Our target was an ABM domain-containing protein from Alphaproteobacteria. Its site was mostly helical, with a small contribution from strands, and mixed charged side chains with hydrophobic patches.

The target sequence: MICRYAFFVGTVREGMDEAMRDYVMETMLPLWRRFDGAEQVRVLFGVEQDPDGDPIPLVLAISYQDEAAMNKALESPARYEAKELLPGFFERFLDGHLLHYVMEINSFEPDRS

The starting antibody Fv: VH: EVQLVQSGAEVKKPGASVKVSCKASGYTFTYRVMHWVRQAPGQGLEWIGGIFIGIDIAVYRRKFQGRVTMTADTSTSTVYMELSSLRSEDTAVYYCARNGGGAPIGVWGQGTLVTVSS VL: DVQVTQSPSSLSASVGDRVTITCRSSQSIDDMDGDDFLSWYLHKPGKAPQLLIYEASNRASGVPDRFSGSGSGTDFTLTISSLQPEDFATYYCMQGVGLIYTFGQGTKVEIK

Co-folded model of the target and the binder:
């Protein structure tokens, strides 16, 4: 399993936190959920961070079976349609930029003994 | 099932304004970007601008800045393009087009002929 | 603004010919993913344009496999492997940069 993370790095424009979250959940998320071959789509909103770190108000995390499945999703129409919304998103909500990281997932149950 | 239906042909004099409508159906109107593209006689396709309907932000090509306004009416699922201070070179077929099929401009209206003549 | 130039401006061809049209932009799209925001369209008089290729090389739904796109950066190519009677039309490429979209000037493909 792998996950492609999109880190939305920057400062939310003054007074726009609630509007940004609403737009993400109501408009952007339906497109992200249509990525072919996605195993899971998670939307993460920043709650707290270290003061020395770059602000990250939003992370999109989409997991895939393997790199081939991810590459197929990245070539799908839905992925490009979602990307077209990004310039408007940054113009309205976020003074920032986007970073992508692809990471291998290793999941374990917590030790309860 | 996705349809973009534009208003009818218009004849205008130089210096007037024209407002072309584009009524959308078959999808969630506020989730998309609507573009306007024109083709003058004997010329190629020319992008005029686009509107992010859900957040009401319009972006125009610099050539049209100050003469074009794009607006949306969510209650009727209709986008409008108004072009002012018309000149003869503004004679063209005007298309609305939505993102789709993997492209930023993928689904097209039928076109509206605007003729500017004295 | 980005300038987009197609070659040739027009060509004459016969049914069955292989046709190649090129598109050159004045600058690359600066995209962290390395994607090319380049699309190809077919346009016939009296009809709306039709999307053929998105993101340089992906065929749009319902487009015959005789149409293919290639290239990256600033140089792109549309190829029609075996021209059919319905393919006589004007072809446009389009590049998007930061919400600004620019069409090439068009390539008219005419029957010989």
């Amino acid at each position: 399993m792998i996950c492609r993370y999109a880190f939305f790095v920057g400062t939310v424009r003054e007074g726009m936190d609630e509007a940004m979250r609403d737009y993400v959940m109501e408009t952007m998320l339906p497109l992200w959920r249509r990525f072919d071959g996605a195993e899971q789509v998670r939307v993460l909103f920043g709650v707290e961070q270290d003061p020395d770190g770059d602000p990250i108000p939003l992370v999109l995390a989409i997991s895939y079976q393997d790199e081939a499945a991810m590459n197929k999703a990245l070539e799908s129409p839905a992925r490009y349609e979602a990307k077209e919304l990004l310039p408007g998103f940054f113009e309205r909500f976020l003074d920032g930029h986007l970073l992508h990281y692809v990471m291998e997932i290793n999941s374990f149950e917590p030790d309860r003994s | 099932e996705v349809q973009l239906v534009q208003s009818g042909a218009e004849v205008k004099k130089p210096g007037a304004s024209v407002k072309v409508s584009c009524k959308a159906s078959g999808y969630t109107f506020t989730y998309r970007v609507m573009h306007w593209v024109r083709q003058a006689p004997g010329q190629g396709l020319e992008w005029i601008g686009g509107i992010f309907i859900g957040i009401d932000i319009a972006v125009y090509r610099r050539k049209f800045q100050g003469r074009v306004t794009m607006t949306a009416d969510t209650s009727t699922s209709t986008v409008y393009m108004e072009l002012s201070s018309l000149r003869s070179e503004d004679t063209a077929v005007y298309y609305c087009a939505r993102n789709g099929g993997g492209a930023p401009i993928g689904v097209w209206g039928q076109g509206t002929l605007v003729t500017v003549s004295s | 603004d980005v300038q987009v130039t197609q070659s040739p401006s027009s060509l004459s061809a016969s049914v069955g010919d292989r046709v190649t049209i090129t598109c050159r932009s004045s600058q690359s799209i600066d995209d962290m993913d390395g994607d090319d925001f380049l699309s190809w369209y077919l346009h016939k008089p009296g009809k709306a344009p039709q999307l053929l290729i998105y993101e340089a090389s992906n065929r749009a739904s319902g487009v015959p496999d005789r149409f293919s796109g290639s290239g990256s950066g600033t140089d792109f190519t549309l190829t029609i492997s075996s021209l059919q009677p319905e393919d006589f039309a004007t072809y446009y490429c389009m590049q998007g940069v930061g919400l600004i979209y620019t069409f090439g000037q068009g390539t008219k493909v005419e029957i010989k």

Numbering ran sequentially along each chain. The heavy chain covered the target around P30, E84 and G88, while light-chain aspartates faced its basic R4, R79 and K83. Every structure and binding outcome here came from computational prediction, and nothing was measured.

## Design 1: proline and aspartate

We began with heavy-chain P104H and light-chain D33F. The proline had rested on target E84; the aspartate had formed salt bridges with target R4, R79 and K83 and a hydrogen bond with H100.

Predicted binding was reduced, leaving the start as the current lead. The complex could not be placed reliably. Removing an acid from that basic cluster was a plausible cause, though the histidine may have contributed.

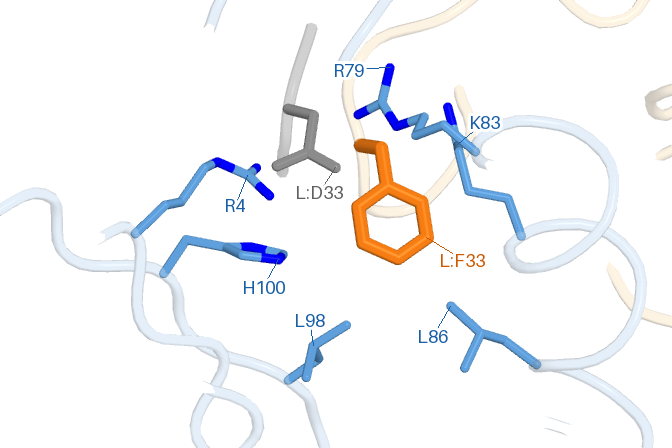
Light-chain D33F, old side chain gray and new orange, with target R4, R79, K83 and H100 in blue. These views use one predicted model apiece and draw its polar contacts as dashes; the description keeps to bonds found in a majority of the models.

## Design 2: an aromatic exchange

Next came heavy-chain Y31W. The tyrosine had lain against target E26, T27 and P30, hydrogen-bonding to the E26 backbone.

This design ranked higher and became the current lead. Tryptophan kept the hydrogen bond and still covered T27 and P30, so the contacts offered no clear explanation.

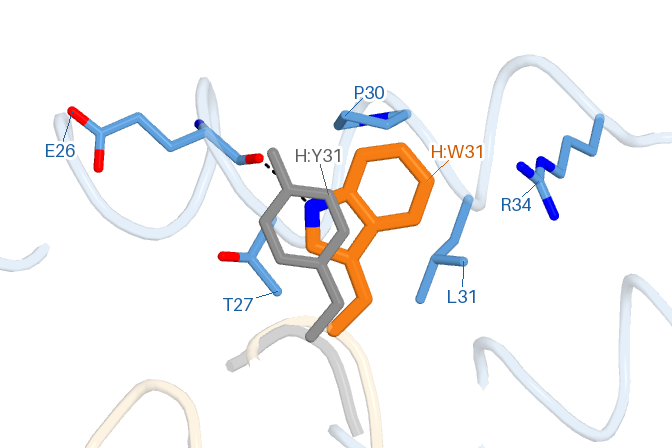
Heavy-chain Y31W beside target E26, T27 and P30.

## Design 3: heavy-chain charges

In heavy-chain T30E/R32N/I57E, the outgoing threonine had grazed target T27, the arginine had paired with target E81 while near the like-charged R34, and the isoleucine had leaned on target E91 and R92.

The predicted loss was large, and the replacements were dropped. No dependable binding arrangement emerged. Perhaps the shift toward negative charge suited the target's nearby glutamates poorly.

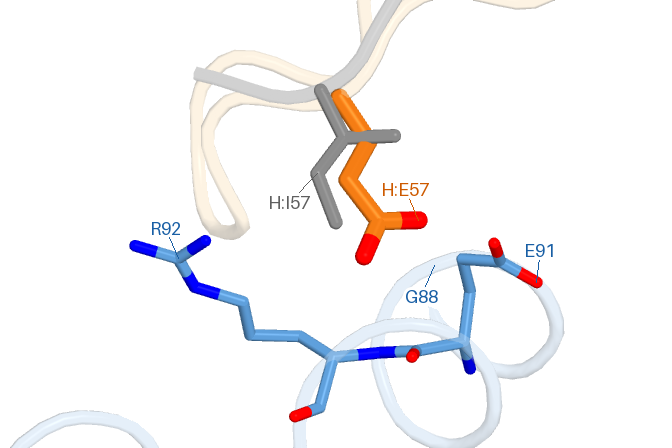
Heavy-chain I57E, overlaid on the earlier pose, with target G88, E91 and R92.

## Design 4: neighboring isoleucines

Heavy-chain I55L/I57Y altered CDR-H2, where I55 had touched target Y23, G88 and F93, and I57 had touched target E91 and R92.

Predicted binding was greatly improved, making this the current lead. Leucine kept its position's partners and also reached R92, while tyrosine lay against E91 and hydrogen-bonded to it. Better hydrophobic fit, the new bond, or both could have been responsible.

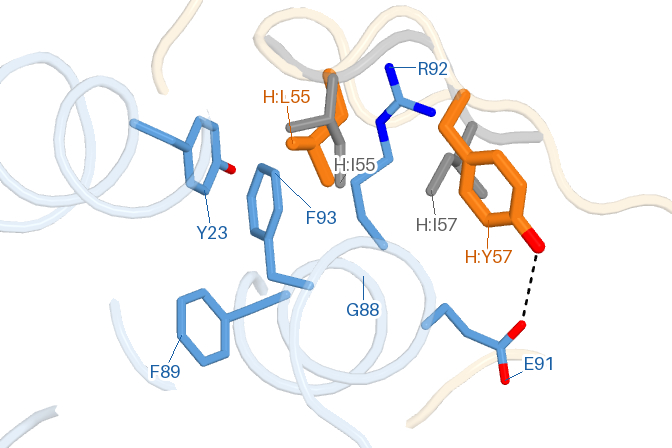
Heavy-chain I55L/I57Y with target Y23, G88, E91, R92 and F93.

## Design 5: smaller side chains

Heavy-chain W31Y/N99G came with light-chain L99V. Tryptophan had covered target T27, P30 and L31 and bonded to the E26 backbone. Asparagine had contacted target Y80 and E81 and hydrogen-bonded to E84; leucine had met target P87 and E91.

The result was a predicted gain, and all three replacements were carried forward. Tyrosine kept tryptophan's contacts except the bond, glycine only brushed E84, and valine retained P87. Heavy-chain R32 now formed a salt bridge with E84 and escaped target R34, the heavy-chain V33 backbone bonded to E84, and light-chain M32 reached target L86. This rearrangement may have outweighed the links lost from heavy-chain H35 to E84 and from light-chain D33 to target R4.

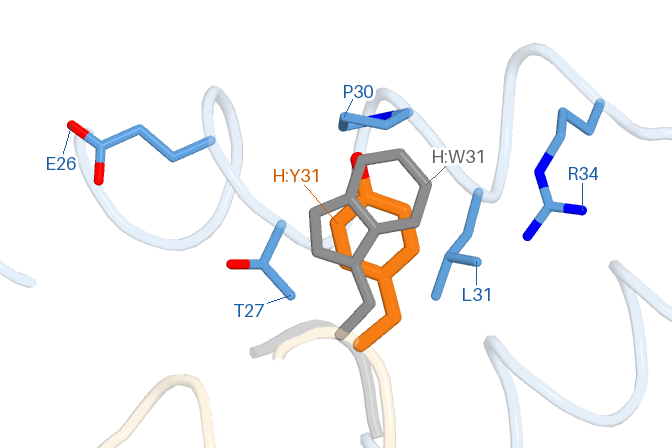
Heavy-chain W31Y near target E26, T27, P30 and L31.

## Design 6: an acid in, an acid out

Heavy-chain Y57E was paired with light-chain D35S. Tyrosine had bonded to target E91 and rested on R92; aspartate had bridged target R79 and K83.

The design ranked far lower and was set aside. Glutamate found a salt bridge with R92, but serine held no lasting contact, and light-chain D33 lost R79. The new charge pair probably could not repay the missing ring and the disturbed acidic loop.

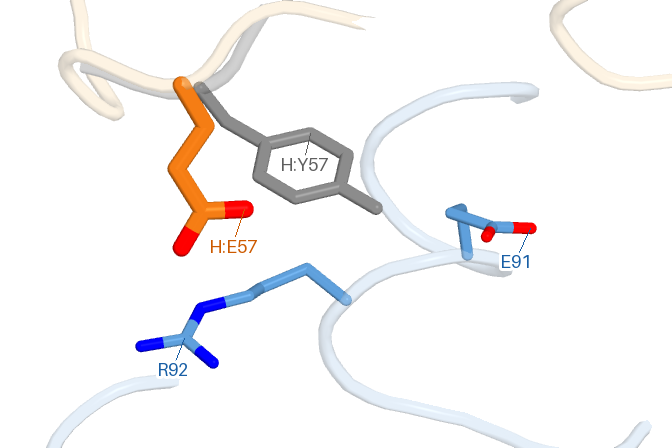
Heavy-chain Y57E with target E91 and R92.

## Design 7: rings on both chains

What about heavy-chain Y57H with light-chain D31Y? The outgoing tyrosine had engaged target E91 and R92, and the aspartate had paired with target K83.

This was expected to be a weaker binder, so the current lead stood. Histidine scarcely reached E91 and R92. The new tyrosine met target P87 and F90, but neither it nor light-chain D35 bridged to K83. Added hydrophobic contact apparently did not compensate.

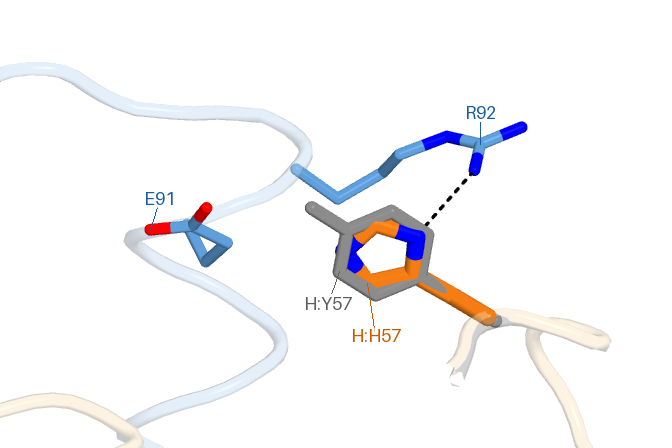
Heavy-chain Y57H alongside target E91 and R92.

## Design 8: valine and methionine

Here heavy-chain V33H accompanied light-chain M32I. Valine had sat against target E84, bonding through its own backbone, and methionine had reached target L86 and F90.

Predicted binding was sharply reduced, and neither replacement was kept. The binder's placement was uncertain. Histidine may have crowded E84, or branched isoleucine may have lacked methionine's reach.

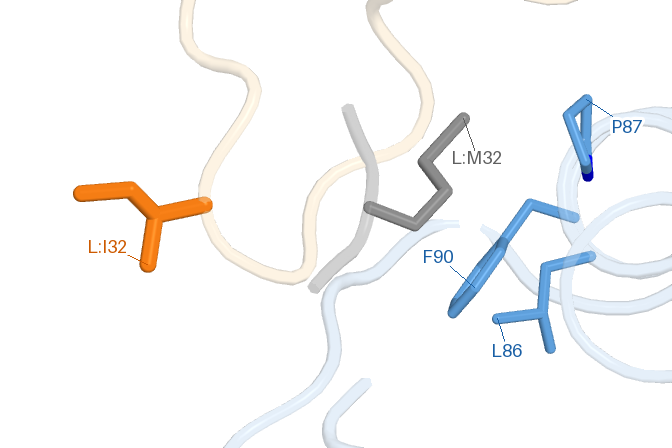
Light-chain M32I, superimposed on the earlier pose, with target L86, P87 and F90.

## Design 9: light-chain glutamates

Light-chain D33E/F37E changed an aspartate that had paired with target R79 and touched K83, and a phenylalanine that had only skimmed K83.

It ranked higher and took over as the current lead. Light-chain E33 bridged target R4 and R79, lay against K83 and L86, and hydrogen-bonded to H100, while light-chain E37 paired with K83. Longer reach and extra negative charge both plausibly suited this basic patch.

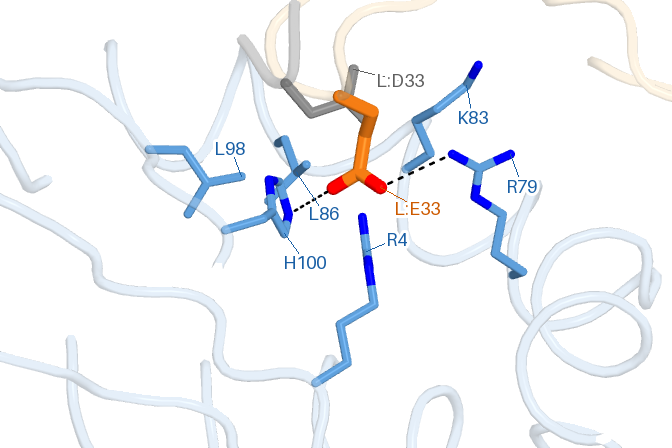
Light-chain D33E among target R4, R79, K83, L86 and H100.

## Design 10: tyrosine and leucine

We then came to heavy-chain Y31E/L55I. Tyrosine had covered target T27, P30 and L31; leucine had nestled against target Y23, G88 and F93.

A large predicted loss left the current lead in place. Glutamate now touched target P77 and isoleucine target L31, suggesting that the binder had shifted. Isoleucine had occupied the original patch in earlier designs, so suspicion fell more on the glutamate.

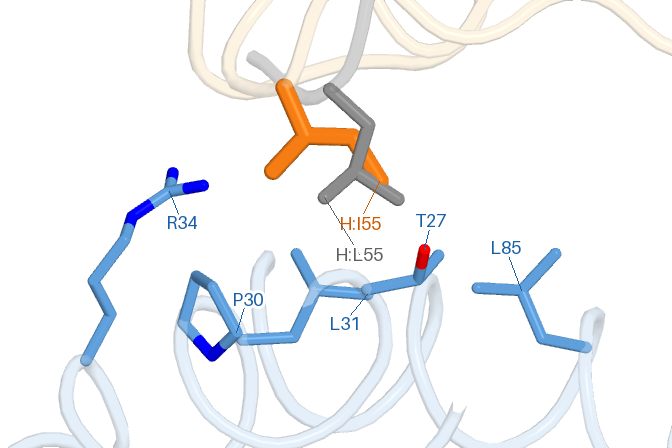
Heavy-chain L55I, with the old binder overlaid on the new pose, near target P30, L31 and L85.

## Design 11: arginine and glycine

Heavy-chain R32H came with light-chain G98Y. Arginine had formed salt bridges with target E81 and E84, while glycine had hardly met target P87.

Predicted binding was reduced, and both were discarded. Histidine hydrogen-bonded to E81 without those salt bridges, and tyrosine still only grazed P87. Losing the positive charge seemed the likeliest cost.

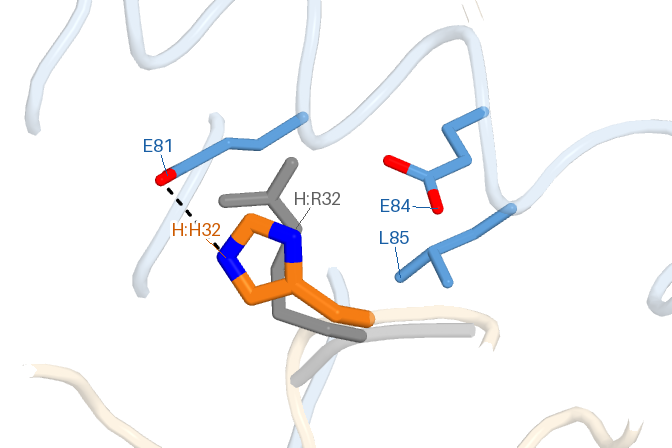
Heavy-chain R32H with target E81, E84 and L85.

## Design 12: an extra carbon each

Heavy-chain V33L/G99A enlarged two residues beside target E84. Valine had pressed against it and supplied a backbone hydrogen bond; glycine had made only glancing contact.

The design ranked far below the current lead and went no further. Leucine kept the bond but lost the close fit, and alanine added nothing. Space may have been tight, though these contacts did not explain so large a drop.

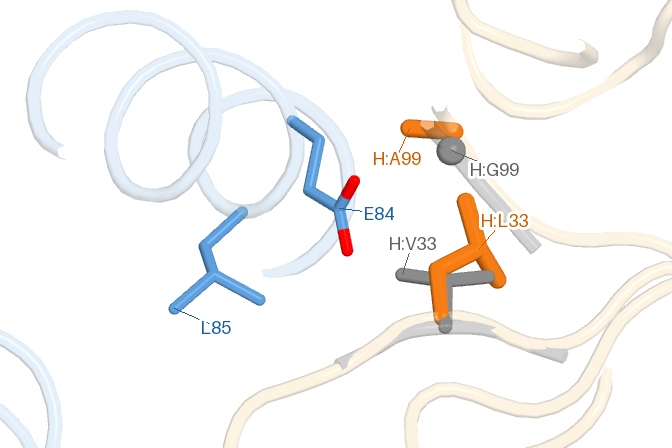
Heavy-chain V33L/G99A beside target E84 and L85.

## Design 13: a CDR-H2 phenylalanine

Heavy-chain F52E was a lone replacement, at a ring that had lain across target L85, P87 and G88.

It was expected to be a much weaker binder and was not retained. Glutamate kept L85 and bonded to target Y23, but heavy-chain L55 lost G88, and heavy-chain Y57 lost its bond to target E91. The ring likely suited this nonpolar surface and steadied its neighbors.

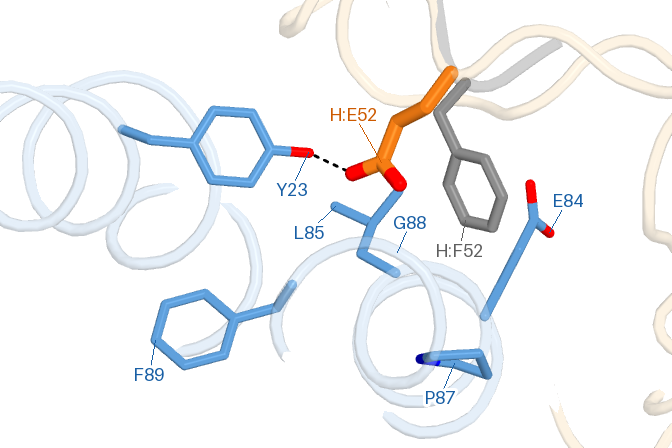
Heavy-chain F52E with target Y23, L85, P87 and G88.

## Design 14: a tyrosine out, a tyrosine in

Heavy-chain Y31N was combined with light-chain V99Y. The old tyrosine had rested on target T27, P30 and L31, and valine on target P87 and E91.

Predicted binding was greatly reduced, so the current lead stayed. Asparagine kept only L31, and heavy-chain R32 lost its salt bridge to target E81. The new tyrosine added a hydrogen bond to E91, apparently too little to offset those losses.

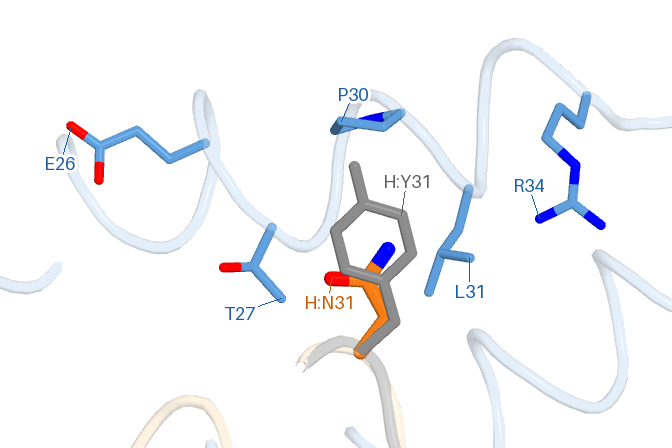
Heavy-chain Y31N near target T27, P30 and L31.

## What the predictions favored

Design 9 was the overall best, ranking far higher than the start with a confidently predicted interface. It carried heavy-chain I55L/I57Y/N99G and light-chain D33E/F37E/L99V.

Its sequence: VH: EVQLVQSGAEVKKPGASVKVSCKASGYTFTYRVMHWVRQAPGQGLEWIGGIFIGLDYAVYRRKFQGRVTMTADTSTSTVYMELSSLRSEDTAVYYCARGGGGAPIGVWGQGTLVTVSS VL: DVQVTQSPSSLSASVGDRVTITCRSSQSIDDMEGDDELSWYLHKPGKAPQLLIYEASNRASGVPDRFSGSGSGTDFTLTISSLQPEDFATYYCMQGVGVIYTFGQGTKVEIK

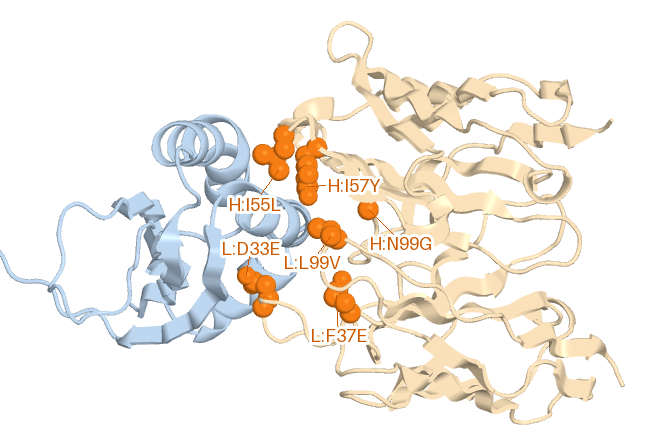
The final complex, target pale blue and binder pale orange, with side chains differing from the start as orange spheres.

On the heavy chain, the predictions favored an aromatic at 31 over target T27, P30 and L31, phenylalanine at 52 across target L85 to G88, leucine at 55 near target Y23 and F93, and tyrosine at 57 against target E91. Facing target E81 and E84, they preferred heavy-chain R32 with compact V33 and G99.

On the light chain, they favored acids at 31, 33, 35, 37 and 55 around target R4, R79 and K83, with methionine at 32 on target L86 and F90 and valine at 99 on target P87.

They disfavored designs that traded the heavy-chain aromatics for acidic or smaller polar residues, added bulk beside target E84, or removed complementary charges. Because most replacements came in groups, the evidence for individual positions was firmest at heavy-chain 31 and 52.